Nanobody mutants against DivK

The target is the polar-differentiation response regulator DivK from Brucella suis.

Target sequence: MTKSVMIVEDNELNMKLFRDLIEASGYETIRTRSGLEALDLAREHHPDLILMDIQLPEVSGLEVTKWLKDDEELRHIPVIAVTAFAMKGDEERIRQGGCEAYISKPISVPRFIETIKSYLGDA

Starting nanobody, numbered sequentially along the chain: QLQLVESGGGLVQAGGSLRLSCTASGSLYYEGWFRQGPGKEREFVAVIRIKSGRTYYVDSVKGRFTISRDNAKNTLYLQMNSLKSEDTAVYYCAAKKKISGYTVYWGKGTRVTVSS

Co-folded model of the target and the binder:
Amino acid sequence: MTKSVMIVEDNELNMKLFRDLIEASGYETIRTRSGLEALDLAREHHPDLILMDIQLPEVSGLEVTKWLKDDEELRHIPVIAVTAFAMKGDEERIRQGGCEAYISKPISVPRFIETIKSYLGDA
Amino acid sequence: QLQLVESGGGLVQAGGSLRLSCTASGSLYYEGWFRQGPGKEREFVAVIRIKSGRTYYVDSVKGRFTISRDNAKNTLYLQMNSLKSEDTAVYYCAAKKKISGYTVYWGKGTRVTVSS
């Protein structure tokens, strides 16, 4: 059974990069630019992992992650944050929000792939 | 092409209540409330997913605010109870249409002032 990653990212170039890297690694992707749509899509598709951009329009990815973790149907899905923030305290906020790990922007391709594989295994 | 009109703002004492309303028509995916306090960026307050009726709130208002919608009247409500001075803001109605991609439509805003 092919594992899937839901990508929540508003920027088209970042979305294309993440999609290309994840699909080249042998996983399927579910994609949305909207944090609010992400909840509906997770219920519909049951992804094995969620890659959540923290800086989303209208609602923070941290808020969306909290809602995912409050939902009995969805809370089991690991969430990896993607963020441009590297300030002291950001990691603690991300962990307290329910994210399993984070990936800083700009993306390191080897680290990005390694992190995804650590949650899903080799395809 | 989507008109959003808020009402119900005003001056209220801490601990008091207000009910905001917003009229909008059309096929909506989400409808919700955002607010902008003095010197702050606009922040999310609450949203309702029209099809399922599911609601989501920012942590700071959970248990105090209730979002609801009267679909027959095309009216969104925000019941605000146990108001605090930190709730002082201009409150904006916002909506996303089912068909319009990622465009969010905004109202003009209604001011809420909570005095301590």

The structures and binding effects described here all come from computation, and none has been measured.

After Tyr30His, how well does the binder bind? It is predicted to bind far less well than the starting design, which serves as the reference until a mutant improves on it. Tyr30 rests against the target's Leu36, and the smaller, more polar histidine may cover that leucine poorly. The mutant cannot be placed reliably on the target, so its contacts are unknown.

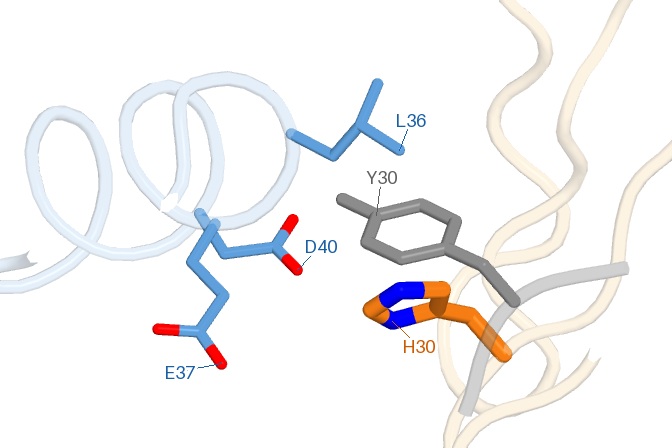
Tyr30His, with the old side chain in gray, the new one in orange, and target residues Leu36, Glu37 and Asp40 in blue. Only one of the repeated predictions is pictured each time, with dashes for its possible hydrogen bonds; the discussion ignores those that don't recur across predictions.

What does Tyr29His do to target engagement? Predicted engagement is much weaker, and the mutation is dropped. Tyr29 lies against the target's Glu37 and hydrogen-bonds to its Asp40. Histidine may be too short to do both, though there is no dependable model of the mutant complex to show this.

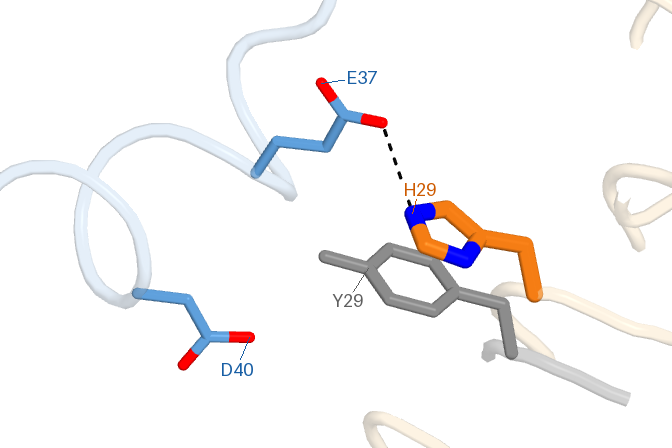
Tyr29His beside target residues Glu37 and Asp40.

Does Tyr29Asn improve affinity for the target? No, predicted affinity drops sharply, and the reference stands. The mutant's placement is uncertain. Asparagine can form hydrogen bonds, but it lacks the ring that meets the target's Glu37 and probably the reach needed for its Asp40.

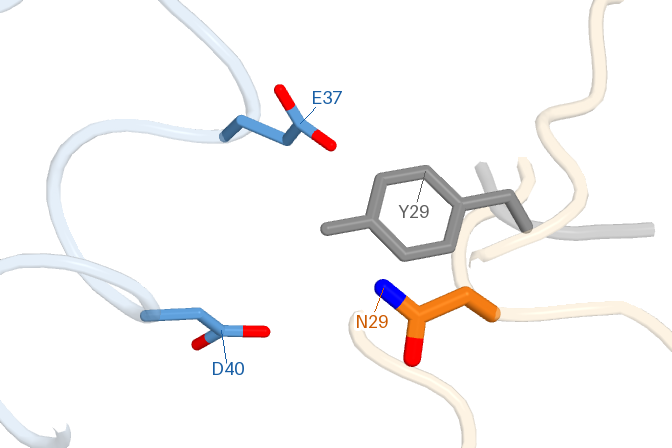
Tyr29Asn beside target residues Glu37 and Asp40.

Does Val47Phe raise binding? It doesn't; it greatly lowers predicted binding and is set aside. Val47 touches the target's Leu36, while the mutant has no convincing bound arrangement. Both side chains are hydrophobic, so the likely trouble is the bulk of phenylalanine.

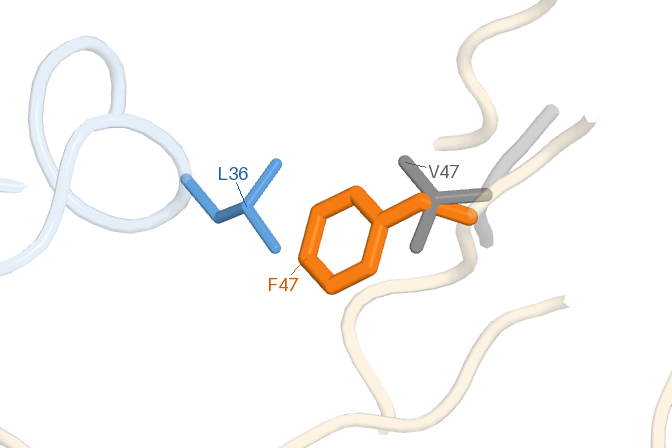
Val47Phe beside target residue Leu36.

Would the Tyr30Met mutant bind better or worse than the reference? It is predicted to bind worse and is not kept, though the loss is smaller than with histidine. Methionine may replace some of tyrosine's hydrophobic contact with the target's Leu36, but the modelled complex is too uncertain to confirm it.

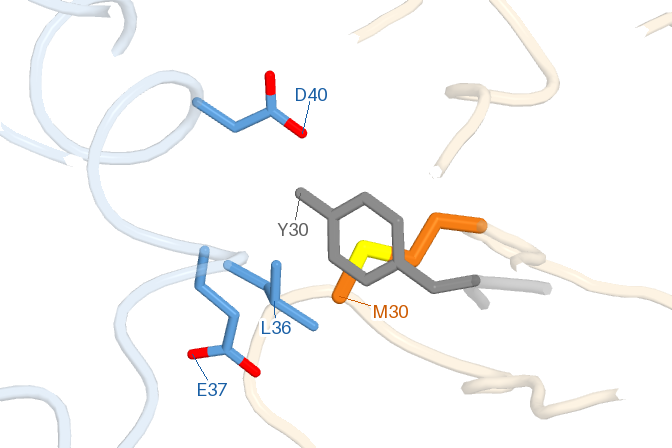
Tyr30Met with target residues Leu36, Glu37 and Asp40.

How well does the binder bind after Tyr29Arg? Far less well, by prediction, so tyrosine stays. A positive charge looks suited to the target's Glu37 and Asp40, yet no reliable binding geometry emerges. Charge apparently cannot replace the ring contact and hydrogen bond that tyrosine makes with these residues.

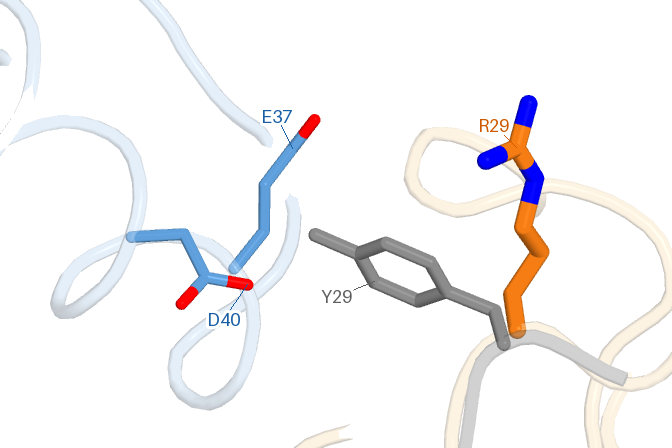
Tyr29Arg with target residues Glu37 and Asp40.

What is the consequence of Tyr56Arg for engagement? Computed engagement is much weaker, leaving the reference unchanged. Tyr56 sits against the target's Leu39 and Trp67 and hydrogen-bonds to its Arg43. The mutant's contacts are unresolved, but arginine would plausibly bring a positive charge next to both a hydrophobic patch and another arginine.

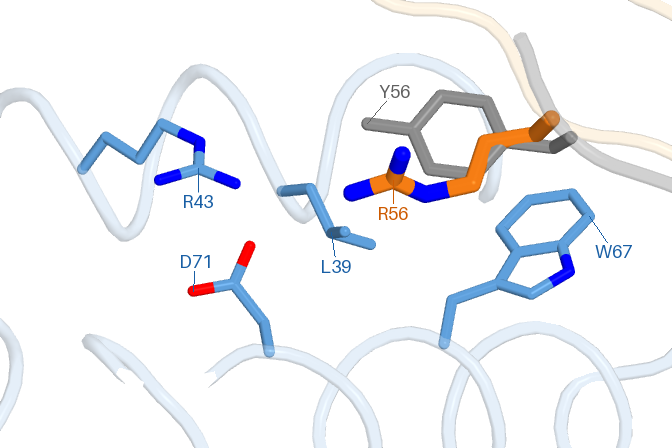
Tyr56Arg with target residues Leu39, Arg43, Trp67 and Asp71.

Can you tell whether Arg54Trp improves affinity? Predicted affinity falls steeply, and the mutation is discarded. Arg54 lies against the target's Arg43 despite their like charges. Tryptophan removes that repulsion, yet the mutant finds no well-defined position. The arginine contact may be useful, or tryptophan may be too bulky.

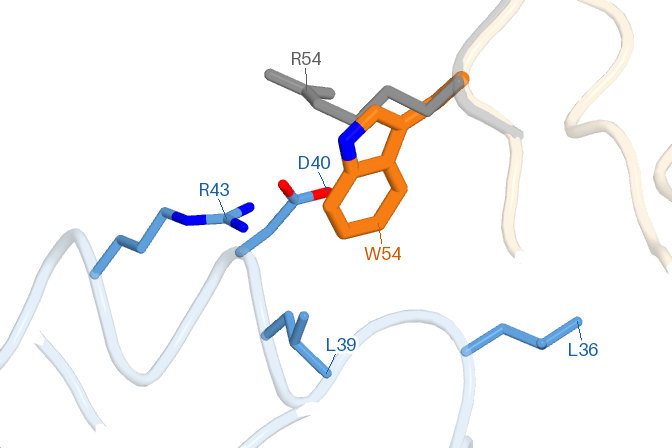
Arg54Trp, with the old binder laid onto the new pose, near target residues Leu36, Leu39, Asp40 and Arg43.

Does Ser100Gly raise binding? It does, by a large predicted margin, and this mutant becomes the reference. Ser100 has no steady contact with the target, whereas Gly100 makes a backbone hydrogen bond to the target's Glu37. The binder's Ile99 now meets the target's Glu37 and Leu41. The target's Leu36 gains a hydrogen bond between its backbone and the binder's Arg49, while losing contact with the binder's Val47. Replacing serine seems to let the loop settle against the target helix.

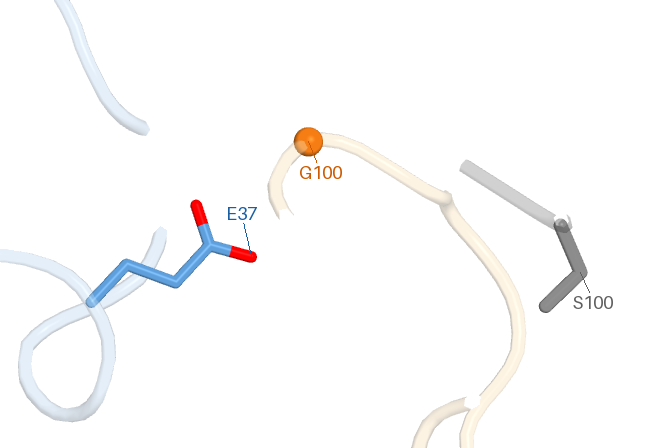
Ser100Gly, with the old binder laid onto the new pose, near target residue Glu37.

Would the Ile99Arg mutant bind better or worse than the new reference? Worse, according to the prediction, so isoleucine stays. Ile99 nestles against the target's Glu37 and Leu41, while arginine holds no lasting contact. The binder's Tyr102 gains contacts, but its Tyr30 loses a hydrogen bond to the target's Glu58. Position 99 appears to benefit more from a hydrophobic fit than from an opposite charge.

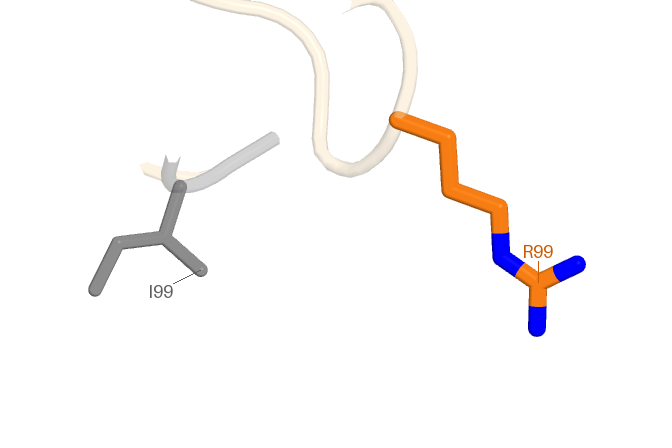
Ile99Arg, with the old binder laid onto the new pose and no target residue close enough to draw.

After Val104Leu, how well does the binder bind? Predicted binding is weaker, and valine is retained. Val104 only grazes the target's Glu58, and leucine makes fuller contact. The binder's Lys96 also gains a salt bridge to that glutamate. However, its Tyr29 no longer rests on the target's Glu37 and Asp40, and its Arg49 loses the backbone bond to the target's Leu36. These losses probably outweigh the gains.

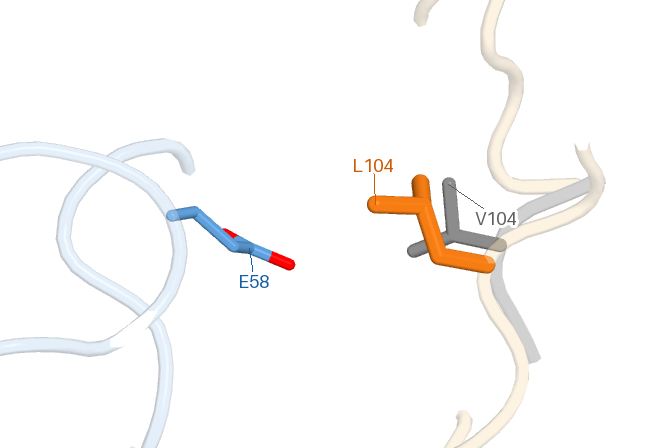
Val104Leu beside target residue Glu58.

How does Tyr56Leu affect engagement? Engagement is expected to weaken, so the reference holds. Leucine keeps the contact with the target's Trp67 but gives up Leu39 and the hydrogen bond to Arg43. Among other changes, the binder's Asp59 loses its salt bridge to the target's Lys66. The cost may come from both local and more distant losses.

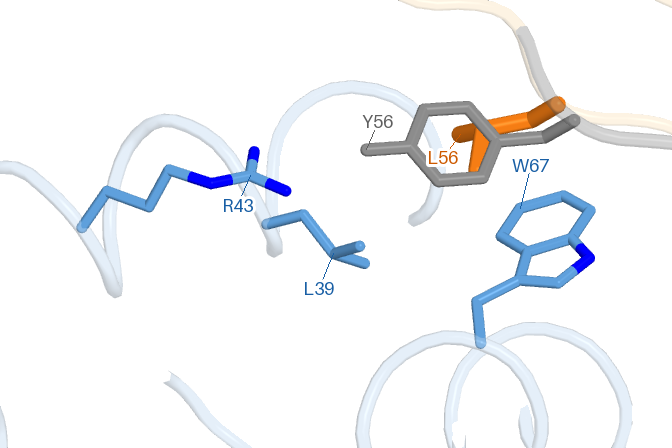
Tyr56Leu with target residues Leu39, Arg43 and Trp67.

Does Lys98Glu improve affinity? Yes, predicted affinity improves, and the mutation joins Ser100Gly in the reference. Both lysine and glutamate merely brush the target's Glu37, so the contacts do not explain the gain.

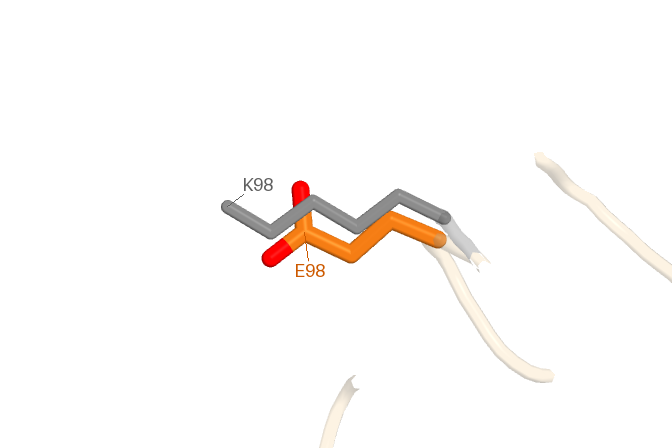
Lys98Glu, with no target residue close enough to draw.

Does Arg49Lys raise binding? It does in the prediction, and it too is carried forward. Lysine makes the same salt bridge to the target's Asp40 and the same hydrogen bond to the backbone of its Leu36. The smaller charged group may fit more comfortably, but the contacts show no reason for the difference.

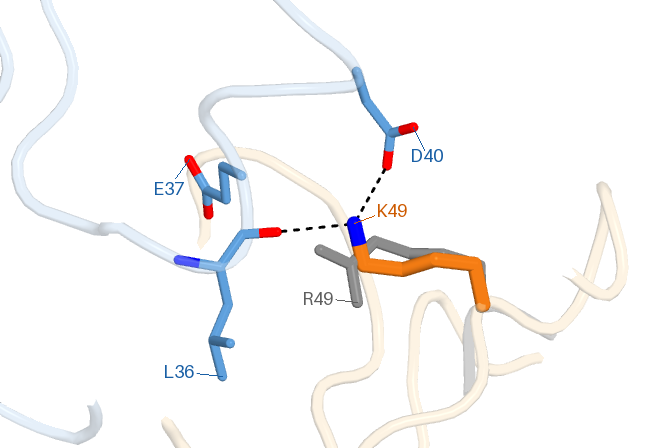
Arg49Lys with target residues Leu36, Glu37 and Asp40.

Would the Lys49Pro mutant bind better or worse than this reference? It is predicted to bind far worse, so lysine stays. Proline touches the target's Leu39 but supplies neither the salt bridge nor the hydrogen bond. The binder shifts, and its Tyr29 loses hold of the target's Glu37 and Asp40. This suggests that a positive hydrogen-bond donor at position 49 helps align the wider interface, although proline may also distort the backbone.

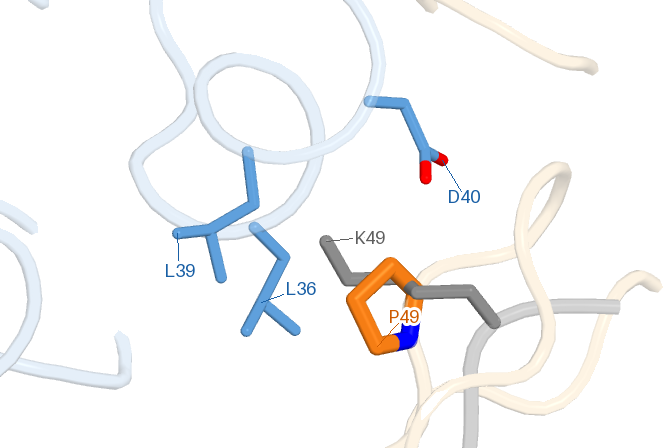
Lys49Pro, with the old binder laid onto the new pose, near target residues Leu36, Leu39 and Asp40.

How well does the binder bind when Tyr29Arg is made in the current reference? Predicted binding is again far weaker, and tyrosine is kept. This time the mutant can be placed: arginine still lies against the target's Glu37 but loses both the close fit and the hydrogen bond with its Asp40. The salt bridge from the binder's Lys62 to the target's Asp70 also disappears. Improvements elsewhere do not seem to make Tyr29 dispensable.

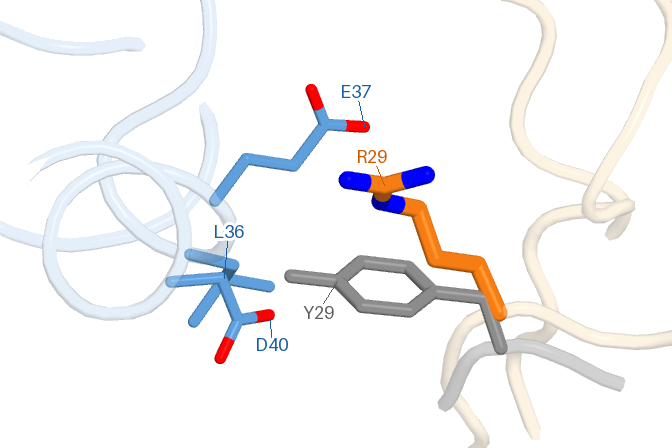
Tyr29Arg with target residues Leu36, Glu37 and Asp40.

What does Tyr56Ser do to engagement? Predicted engagement is about the same, and the reference is unchanged. Like leucine, serine keeps contact with the target's Trp67 and loses its Leu39. In this reference, however, Tyr56 has no hydrogen bond to the target's Arg43 to lose. That may be why serine is tolerated where leucine is costly, though the differing backgrounds prevent a direct comparison.

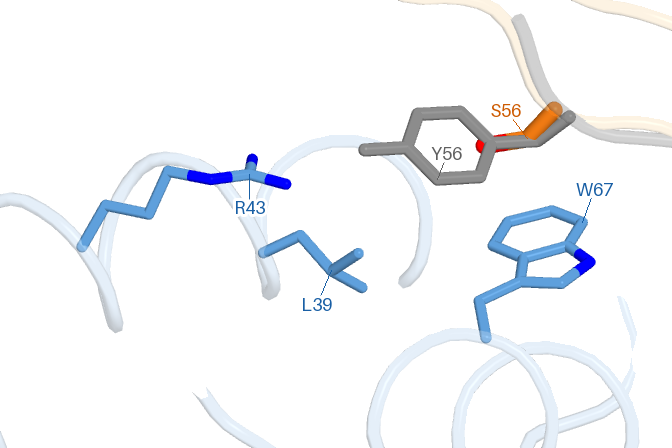
Tyr56Ser with target residues Leu39, Arg43 and Trp67.

Does Gly100Tyr improve affinity? No, predicted affinity is roughly steady, and glycine stays. Tyrosine preserves the backbone hydrogen bond to the target's Glu37 and adds a contact with its Leu41, to no clear benefit. Since so large a residue is tolerated, glycine's advantage over serine is unlikely to rest on small size or flexibility alone. The shared backbone bond is a likelier explanation.

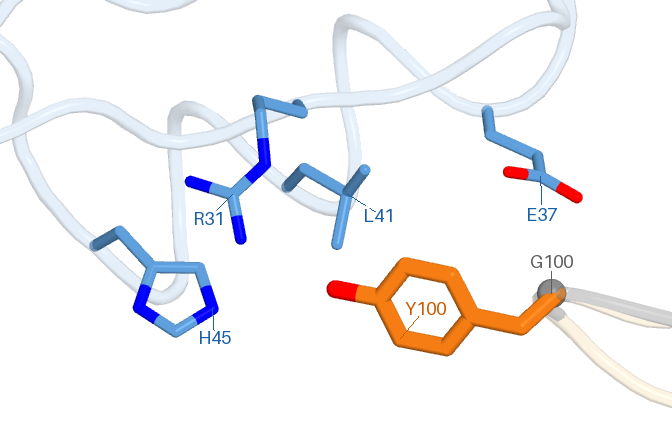
Gly100Tyr with target residues Arg31, Glu37, Leu41 and His45.

The best design of the series carries Arg49Lys, Lys98Glu and Ser100Gly. It is predicted to bind far better than the start, and its interface is modelled with confidence.

Its sequence: QLQLVESGGGLVQAGGSLRLSCTASGSLYYEGWFRQGPGKEREFVAVIKIKSGRTYYVDSVKGRFTISRDNAKNTLYLQMNSLKSEDTAVYYCAAKKEIGGYTVYWGKGTRVTVSS

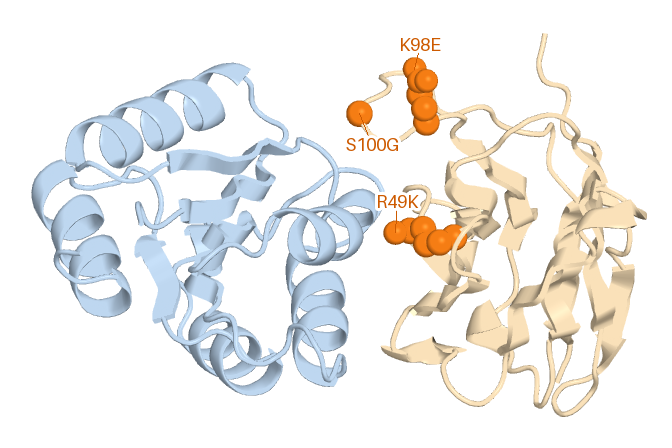
The whole final complex, with the target in pale blue, the binder in pale orange and the side chains that differ from the start as orange spheres.

The predictions favor a binder that grips the DivK helix bearing Leu36, Glu37, Asp40 and Leu41. On the binder, that means tyrosine at 29 and 30 for ring contacts and hydrogen bonds, a positive residue at 49 with lysine ahead of arginine, and hydrophobic isoleucine at 99. Position 100 does best with a backbone hydrogen bond to the target's Glu37, which glycine and tyrosine both provide. Glutamate is favored over lysine at 98, for reasons the contacts leave open.

Around this core, the binder's Phe44, Tyr56 and Tyr57 meet the target's Trp67, and serine is tolerated at 56 in the best design. The binder's Asp59, Lys62 and Lys96 form modelled salt bridges with the target's Lys66, Asp70 and Glu37, respectively, though no mutant tests them directly.

The predictions argue against placing arginine at binder positions 29 or 99 simply because acidic residues are near. They also disfavor proline at 49, arginine or leucine at 56, and the extra bulk of phenylalanine at 47, tryptophan at 54 or leucine at 104.